Q: What chemical problem does this site pose?

A: The target, a helix-turn-helix domain-containing protein from Rhizobiaceae, presents a mostly helical surface where oily and aromatic side chains mingle with charged ones. An 87-residue minibinder has to cover the former while accommodating the latter. All structures and mutation effects here are computed, not measured.

Q: The target sequence is: MNPYSEPERLTIMLACCYKASQQHFSHLPLRYLISPPNHMLDAALARQVALYIFHEEFNVPRRRIVSMLGIARSTMLMAVRVIEARRADGVFDRMYHRVASRAGDLFMAELAKAAEAA

The starting binder is: NDDDDDDDEEDLRLIEEIRKTVIEKRKKAIETGDFNSLRAILRKLGFALLDIISRSSNPRVRRLAKSLLKVILKIFESATREVRRNQ

Structure prediction before any mutation:
């Protein structure tokens, strides 16, 4: 995978965000984070954590995420609002930082593999 | 084309600023023992270099950005070992 290609890089980054969130919400299969079943609130939250990290920590603009995933603009806006509101709680904020750090670490590992293969 | 030259000069300046930041933040992490803050900054700087590499058509800009990225990855690996050692 070529992290120097912007579309491929974004795909890798998002996968790292989903994987990191799924590792915290480990009772959920990954497909539920990508496409949460209706009314499954923990799957919706796990997705919101992943999308927020992708936006906030990986510096991907909201419009780019919406276009990339073909999701509703309101879905992305809700993810930002829900996670920012929940981060006011110290316990949630500490969990958020662990998941965000894990997503970053997963991506740095992928990047290290790509740099060595070159 | 003056616009292309200006973009390359801006990219070279940004690469140099990233290099200085890496040196400064690594030094501070060694002095304070705070390698988690260093790791966070190195991720952000790595993302900036990747953006430069993906959009630049100048071979020198791309080479310099890739070289600095390799340095960042090595320092990141070392900082990760320091965090694990201190747990």
């Amino acid at each position: 995978m070529n992290p120097y290609s912007e579309p491929e890089r974004l795909t890798i980054m998002l996968a790292c965000c989903y994987k990191a969130s799924q590792q915290h919400f480990s009772h959920l299969p990954l497909r539920y984070l990508i496409s949460p079943p209706n009314h499954m609130l923990d799957a919706a939250l796990a997705r919101q954590v992943a999308l927020y990290i992708f936006h906030e920590e990986f510096n991907v603009p909201r419009r780019r995420i919406v276009s990339m995933l073909g999701i509703a603009r309101s879905t992305m806006l809700m993810a930002v609002r829900v996670i920012e509101a929940r981060r006011a709680d110290g316990v949630f904020d500490r969990m958020y930082h662990r998941v965000a750090s894990r997503a970053g670490d997963l991506f740095m590992a992928e990047l290290a593999k790509a740099a060595e293969a070159a | 084309n003056d616009d292309d030259d200006d973009d390359d000069e801006e990219d070279l300046r940004l690469i140099e600023e990233i290099r200085k930041t890496v040196i400064e933040k690594r030094k501070k992490a060694i002095e304070t023992g705070d390698f988690n803050s260093l790791r966070a900054i190195l991720r952000k700087l790595g993302f900036a270099l990747l953006d430069i590499i993906s959009r630049s058509s100048n071979p020198r800009v791309r080479r310099l950005a890739k070289s600095l990225l390799k340095v960042i990855l090595k320092i990141f690996e070392s900082a990760t070992r320091e965090v694990r050692r201190n747990q």

How do they meet?

A: The binder uses its second and third helices. Its F47 and L50 lie against target residues including F58, F107 and L111, while its R39 and R43 form salt bridges with the target's D105.

Q: The starting design is the current lead. Would D51A, in helix 2, disrupt binding?

A: No, predicted binding looks undisturbed. The binder's D51 only grazes the target's R9, and alanine makes no lasting contact, so little seems to be at stake. The lead stays.

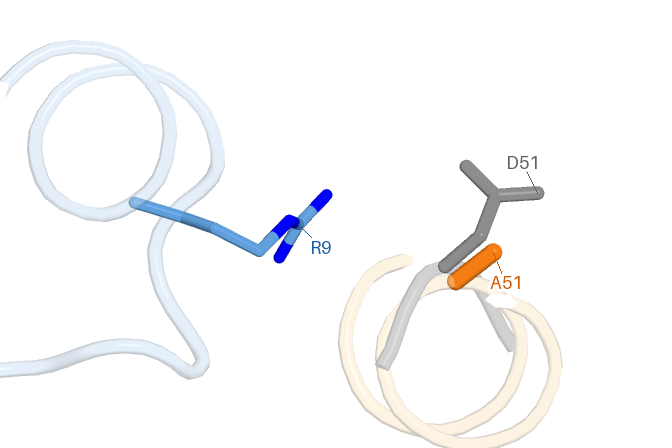
D51A near the target's R9, with the old side chain gray, the new one orange and target residues blue. Each close-up shows one of several predicted models, with close polar atoms joined by dashes; the text counts only contacts that most of the models share.

Q: Is I72V, in helix 3, bad news for binding?

A: Yes, predicted binding suffers, so it is dropped. I72 has no stable target contact, and valine just brushes the target's M108. The binder's L73 gains M108, but its L69 loses the target's L111. The smaller side chain may shift how this helix sits.

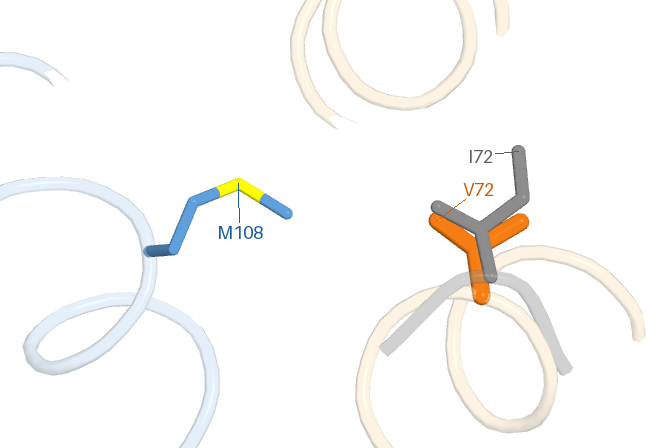
I72V beside the target's M108.

Q: Does K44M weaken or strengthen the binder's grip?

A: It weakens the predicted grip sharply and is discarded. From helix 2, K44 hydrogen-bonds to the backbone of the target's E56. Methionine has similar reach but cannot donate that bond, which probably explains the loss. The binder's L69 also leaves L111.

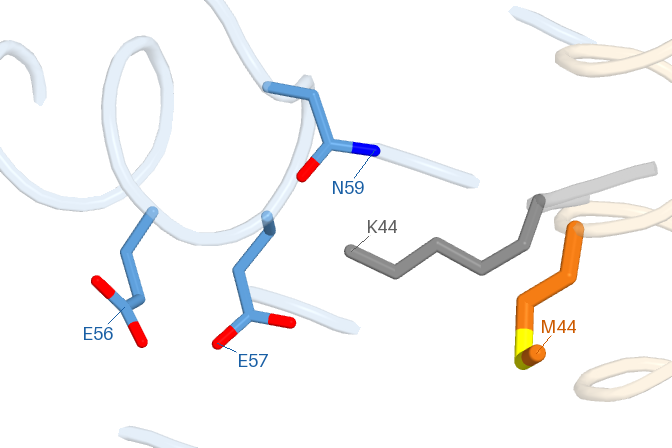
K44M near the target's E56, E57 and N59.

Q: Could D51K with I53R weaken the interaction?

A: Yes, the pair likely weakens it, and neither is kept. Position 51 still skims the target's R9, and position 53 still rests on its Y4, while the binder's L69 trades L111 for Y4. Added positive charge near R9 may be unwelcome, but the two effects cannot be separated.

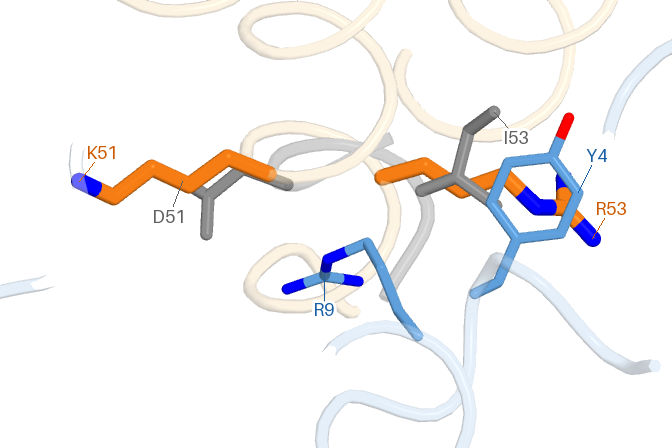
D51K and I53R with the target's Y4 and R9.

Q: Could K70R boost binding?

A: No, binding likely stays level, and the lead is unchanged. This helix 3 lysine only brushes the target's A115, and arginine keeps the charge without settling on any partner.

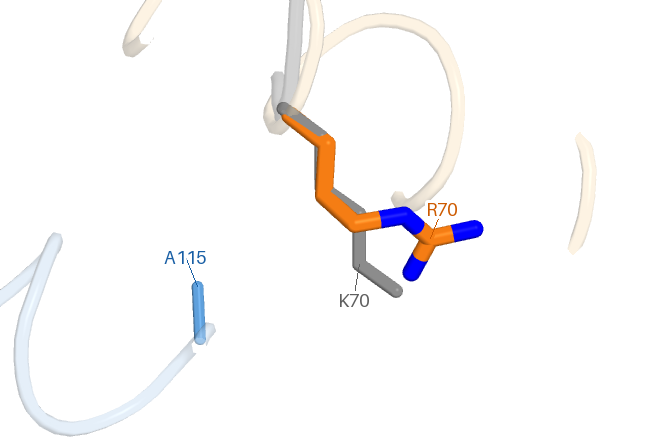
K70R near the target's A115.

Q: Would L50A disrupt binding?

A: No, it enhances predicted binding and becomes the current lead. In helix 2, L50 touches the target's Y4, R9, F107 and L111, whereas alanine keeps only L111. The binder's K44 gains a salt bridge with the target's E57, and its R43 reaches S101. There are costs: the binder's F47, K66 and L69 lose M13, Y4 and L111 respectively, and its D51 nears the like-charged E6. Perhaps removing bulk lets the helix settle more favorably.

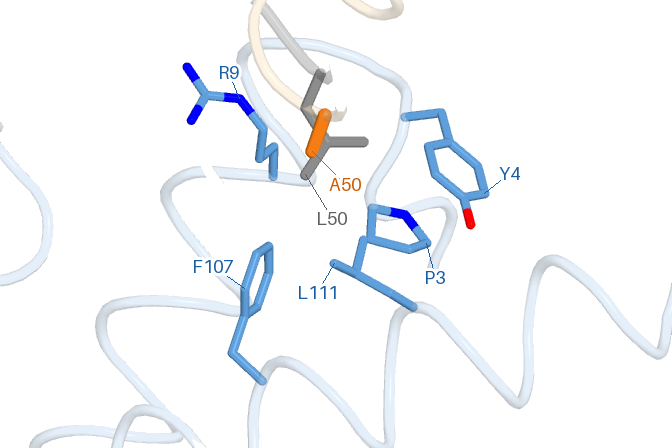
L50A among the target's P3, Y4, R9, F107 and L111.

Q: Is K44E bad news?

A: Yes, modelled binding falls, so lysine stays. K44 now holds the target's E57 through both a salt bridge and a backbone hydrogen bond. Glutamate makes neither and brings negative charge toward an acidic patch. As with methionine, losing the positive hydrogen-bond donor seems costly.

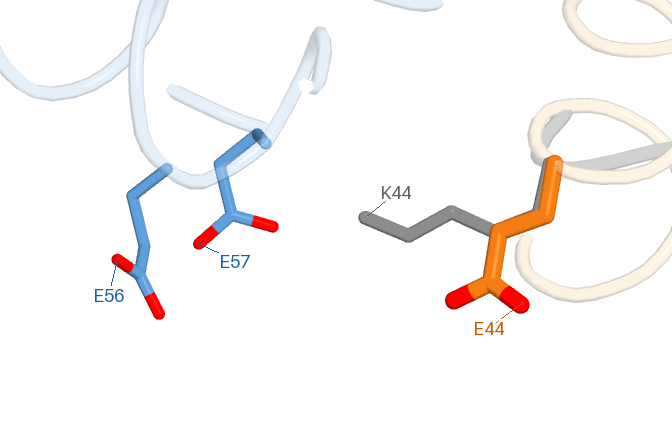
K44E near the target's E56 and E57.

Q: Do D51P and I53L together weaken or strengthen the grip?

A: They are predicted to weaken it greatly and are rejected. Proline still touches the target's R9 but lacks the salt bridge D51 now makes there, and leucine keeps isoleucine's contact with Y4. The binder's A50 loses L111, and its S54 loses a hydrogen bond to E6. Proline distorting helix 2 is a plausible cause, though it is not tested alone.

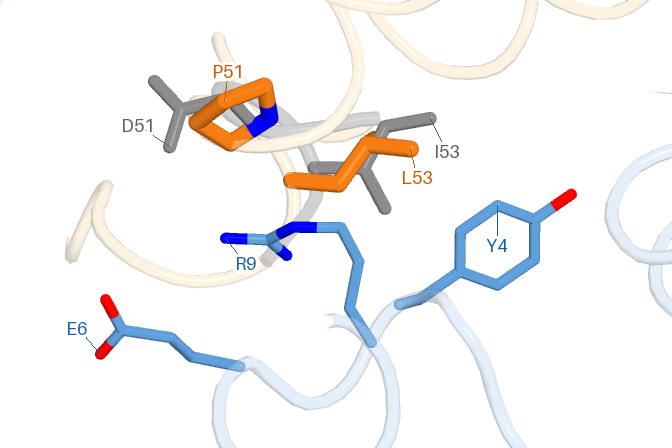
D51P and I53L with the target's Y4, E6 and R9.

Q: Could S54R with L69W weaken the interaction?

A: Yes, predicted binding drops steeply, and the lead stands. Beforehand, the binder's S54 sits against the target's S5 and hydrogen-bonds to E6, while its L69 touches Y4. Afterward, the binder cannot be placed reliably, so there are no new contacts to interpret. Either larger side chain could be crowding the interface.

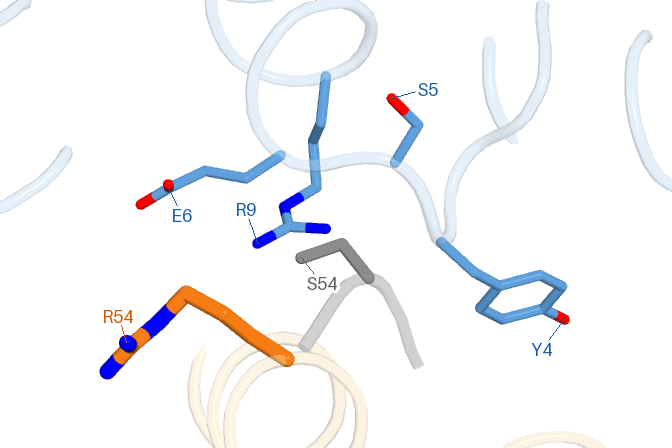
S54R with the target's Y4, S5, E6 and R9.

Q: Could K66M boost binding?

A: Yes, it likely does, and it joins L50A in the current lead. K66, in helix 3, has no lasting partner at this stage, whereas methionine lies against the target's Y4. An uncharged, flexible chain plausibly suits that aromatic ring. The binder's S54 also gains Y4, and its F47 gains M108.

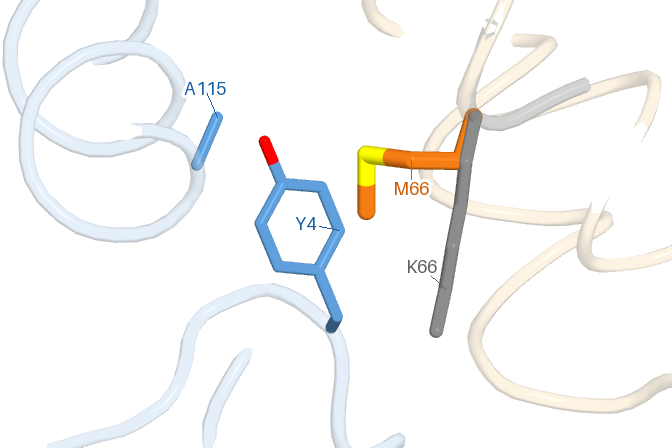
K66M near the target's Y4 and A115.

Q: Would R43E with S54A disrupt binding?

A: Yes, predicted binding is badly disrupted, and both are dropped. The binder's R43 forms a salt bridge with the target's D105, where glutamate puts like charges together. Alanine stays against the target's Y4 and E6 but gives up serine's hydrogen bonds to E6 and R9. The K44 salt bridge to E57 also goes. Either mutation could be responsible.

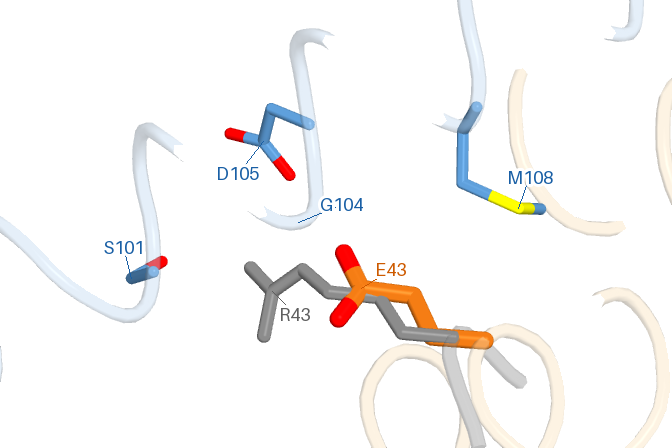
R43E with the target's S101, G104, D105 and M108.

Q: Are R39Y and R43Y bad news together?

A: Yes, computed binding suffers heavily, so the arginines remain. Both tyrosines hydrogen-bond to the target's D105, and Y43 also bonds to the S101 backbone, but both salt bridges vanish. The binder's S54 slips off Y4 and S5 too. Neutral donors seem a poor substitute for positive charge beside D105.

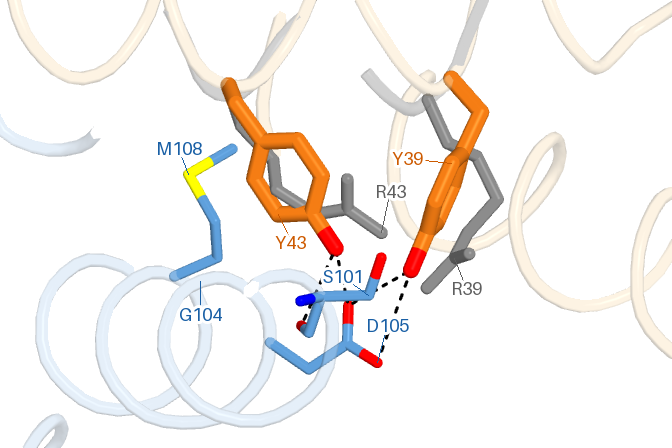
R39Y and R43Y with the target's S101, G104, D105 and M108.

Q: Does D5E weaken or strengthen the grip?

A: Neither, the predicted grip is essentially unchanged, as is the lead. This position in the binder's first helix engages the target with neither acidic side chain.

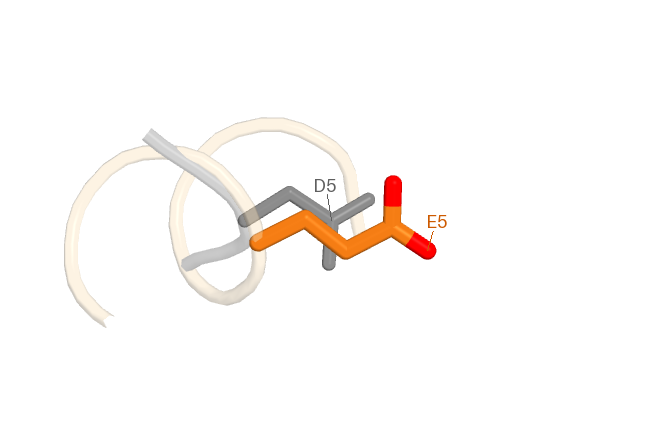
D5E, with no target residue close enough to draw.

Q: Could K70R weaken the interaction in this newer lead?

A: Unlikely; predicted binding stays similar, and lysine is retained. K70 now rests against the target's A115, and arginine hydrogen-bonds to that residue's backbone instead, apparently an even trade.

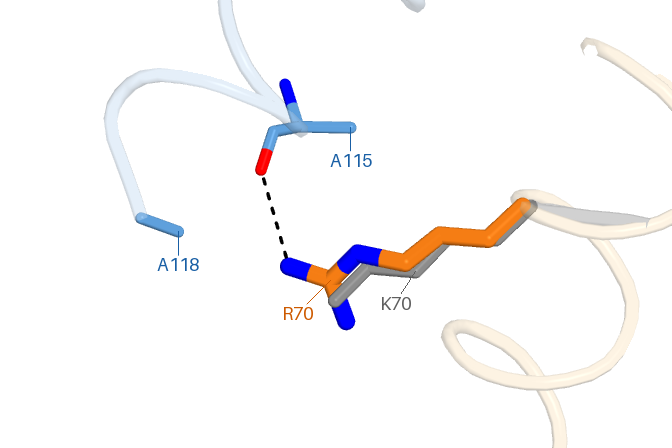
K70R near the target's A115 and A118.

Q: Could E17S with F47R boost binding?

A: Yes, the pair is predicted to boost it, and both enter the current lead. Position 17, in helix 1, has no sustained target contact either way. The binder's F47 touches the target's F58, G104, F107 and M108. Arginine keeps F58 and F107, adds M13 and hydrogen-bonds to the E57 backbone, although K44 loses its salt bridge there. Arginine's long stem and polar tip seem suited to this boundary between oily and polar surface, but a contribution from E17S cannot be excluded.

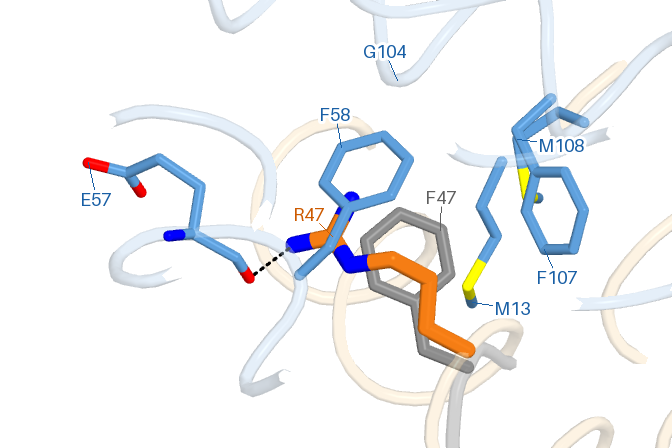
F47R among the target's M13, E57, F58, G104, F107 and M108.

Q: Would R39L with R55Q disrupt binding?

A: No, predicted binding looks undisturbed, and neither is adopted. Leucine gives up R39's salt bridge with the target's D105. Glutamine settles against the target's E6, which R55 only grazes, and the binder's D51 no longer sits close to that like charge. Either R39 is dispensable or the effects offset each other.

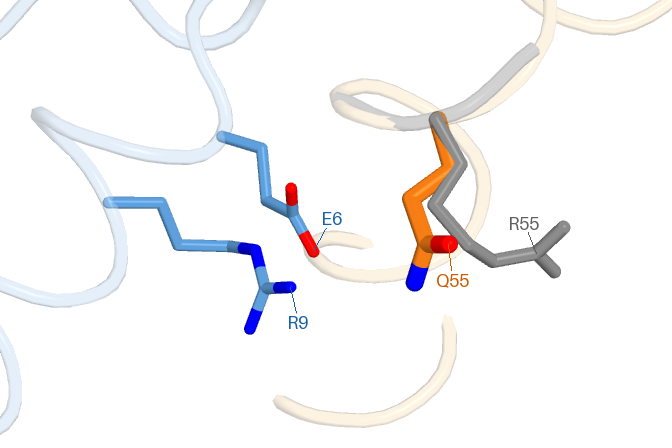
R55Q near the target's E6 and R9.

Q: Which design comes out best?

A: The one carrying E17S, F47R, L50A and K66M. It is predicted to bind far better than the starting design, with a confidently modelled interface.

Its sequence is: NDDDDDDDEEDLRLIESIRKTVIEKRKKAIETGDFNSLRAILRKLGRALADIISRSSNPRVRRLAMSLLKVILKIFESATREVRRNQ

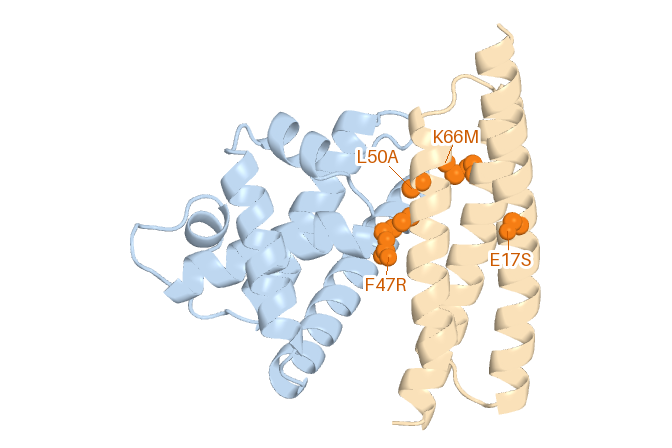
The final complex, with the target pale blue, the binder pale orange and the changed side chains as orange spheres.

Q: What does this target want from a binder?

A: On helix 2, the predictions favor positive charge facing the target's D105, with R43 apparently harder to spare than R39. They favor keeping lysine at 44, near the target's E56 and E57, and a small residue at 50 against its F107 and L111. Arginine at 47, tested only alongside E17S, spans the target's aromatic patch and the E57 backbone. The binder's I53 covers P3 and Y4, and its small, polar S54 hydrogen-bonds to R9.

On helix 3, they favor hydrophobic side chains. M66 ends up against the target's P3 and A115, while L69, L73 and F76 together cover its M108, L111 and A112. Position 70 accepts lysine or arginine.

The predictions argue against methionine or glutamate at 44 and valine at 72. With less certainty, because the mutations come in pairs, they also disfavor acid at 43, removing both positive charges near D105, added positive charge at 51 and 53, proline within helix 2, and extra bulk at 54 and 69.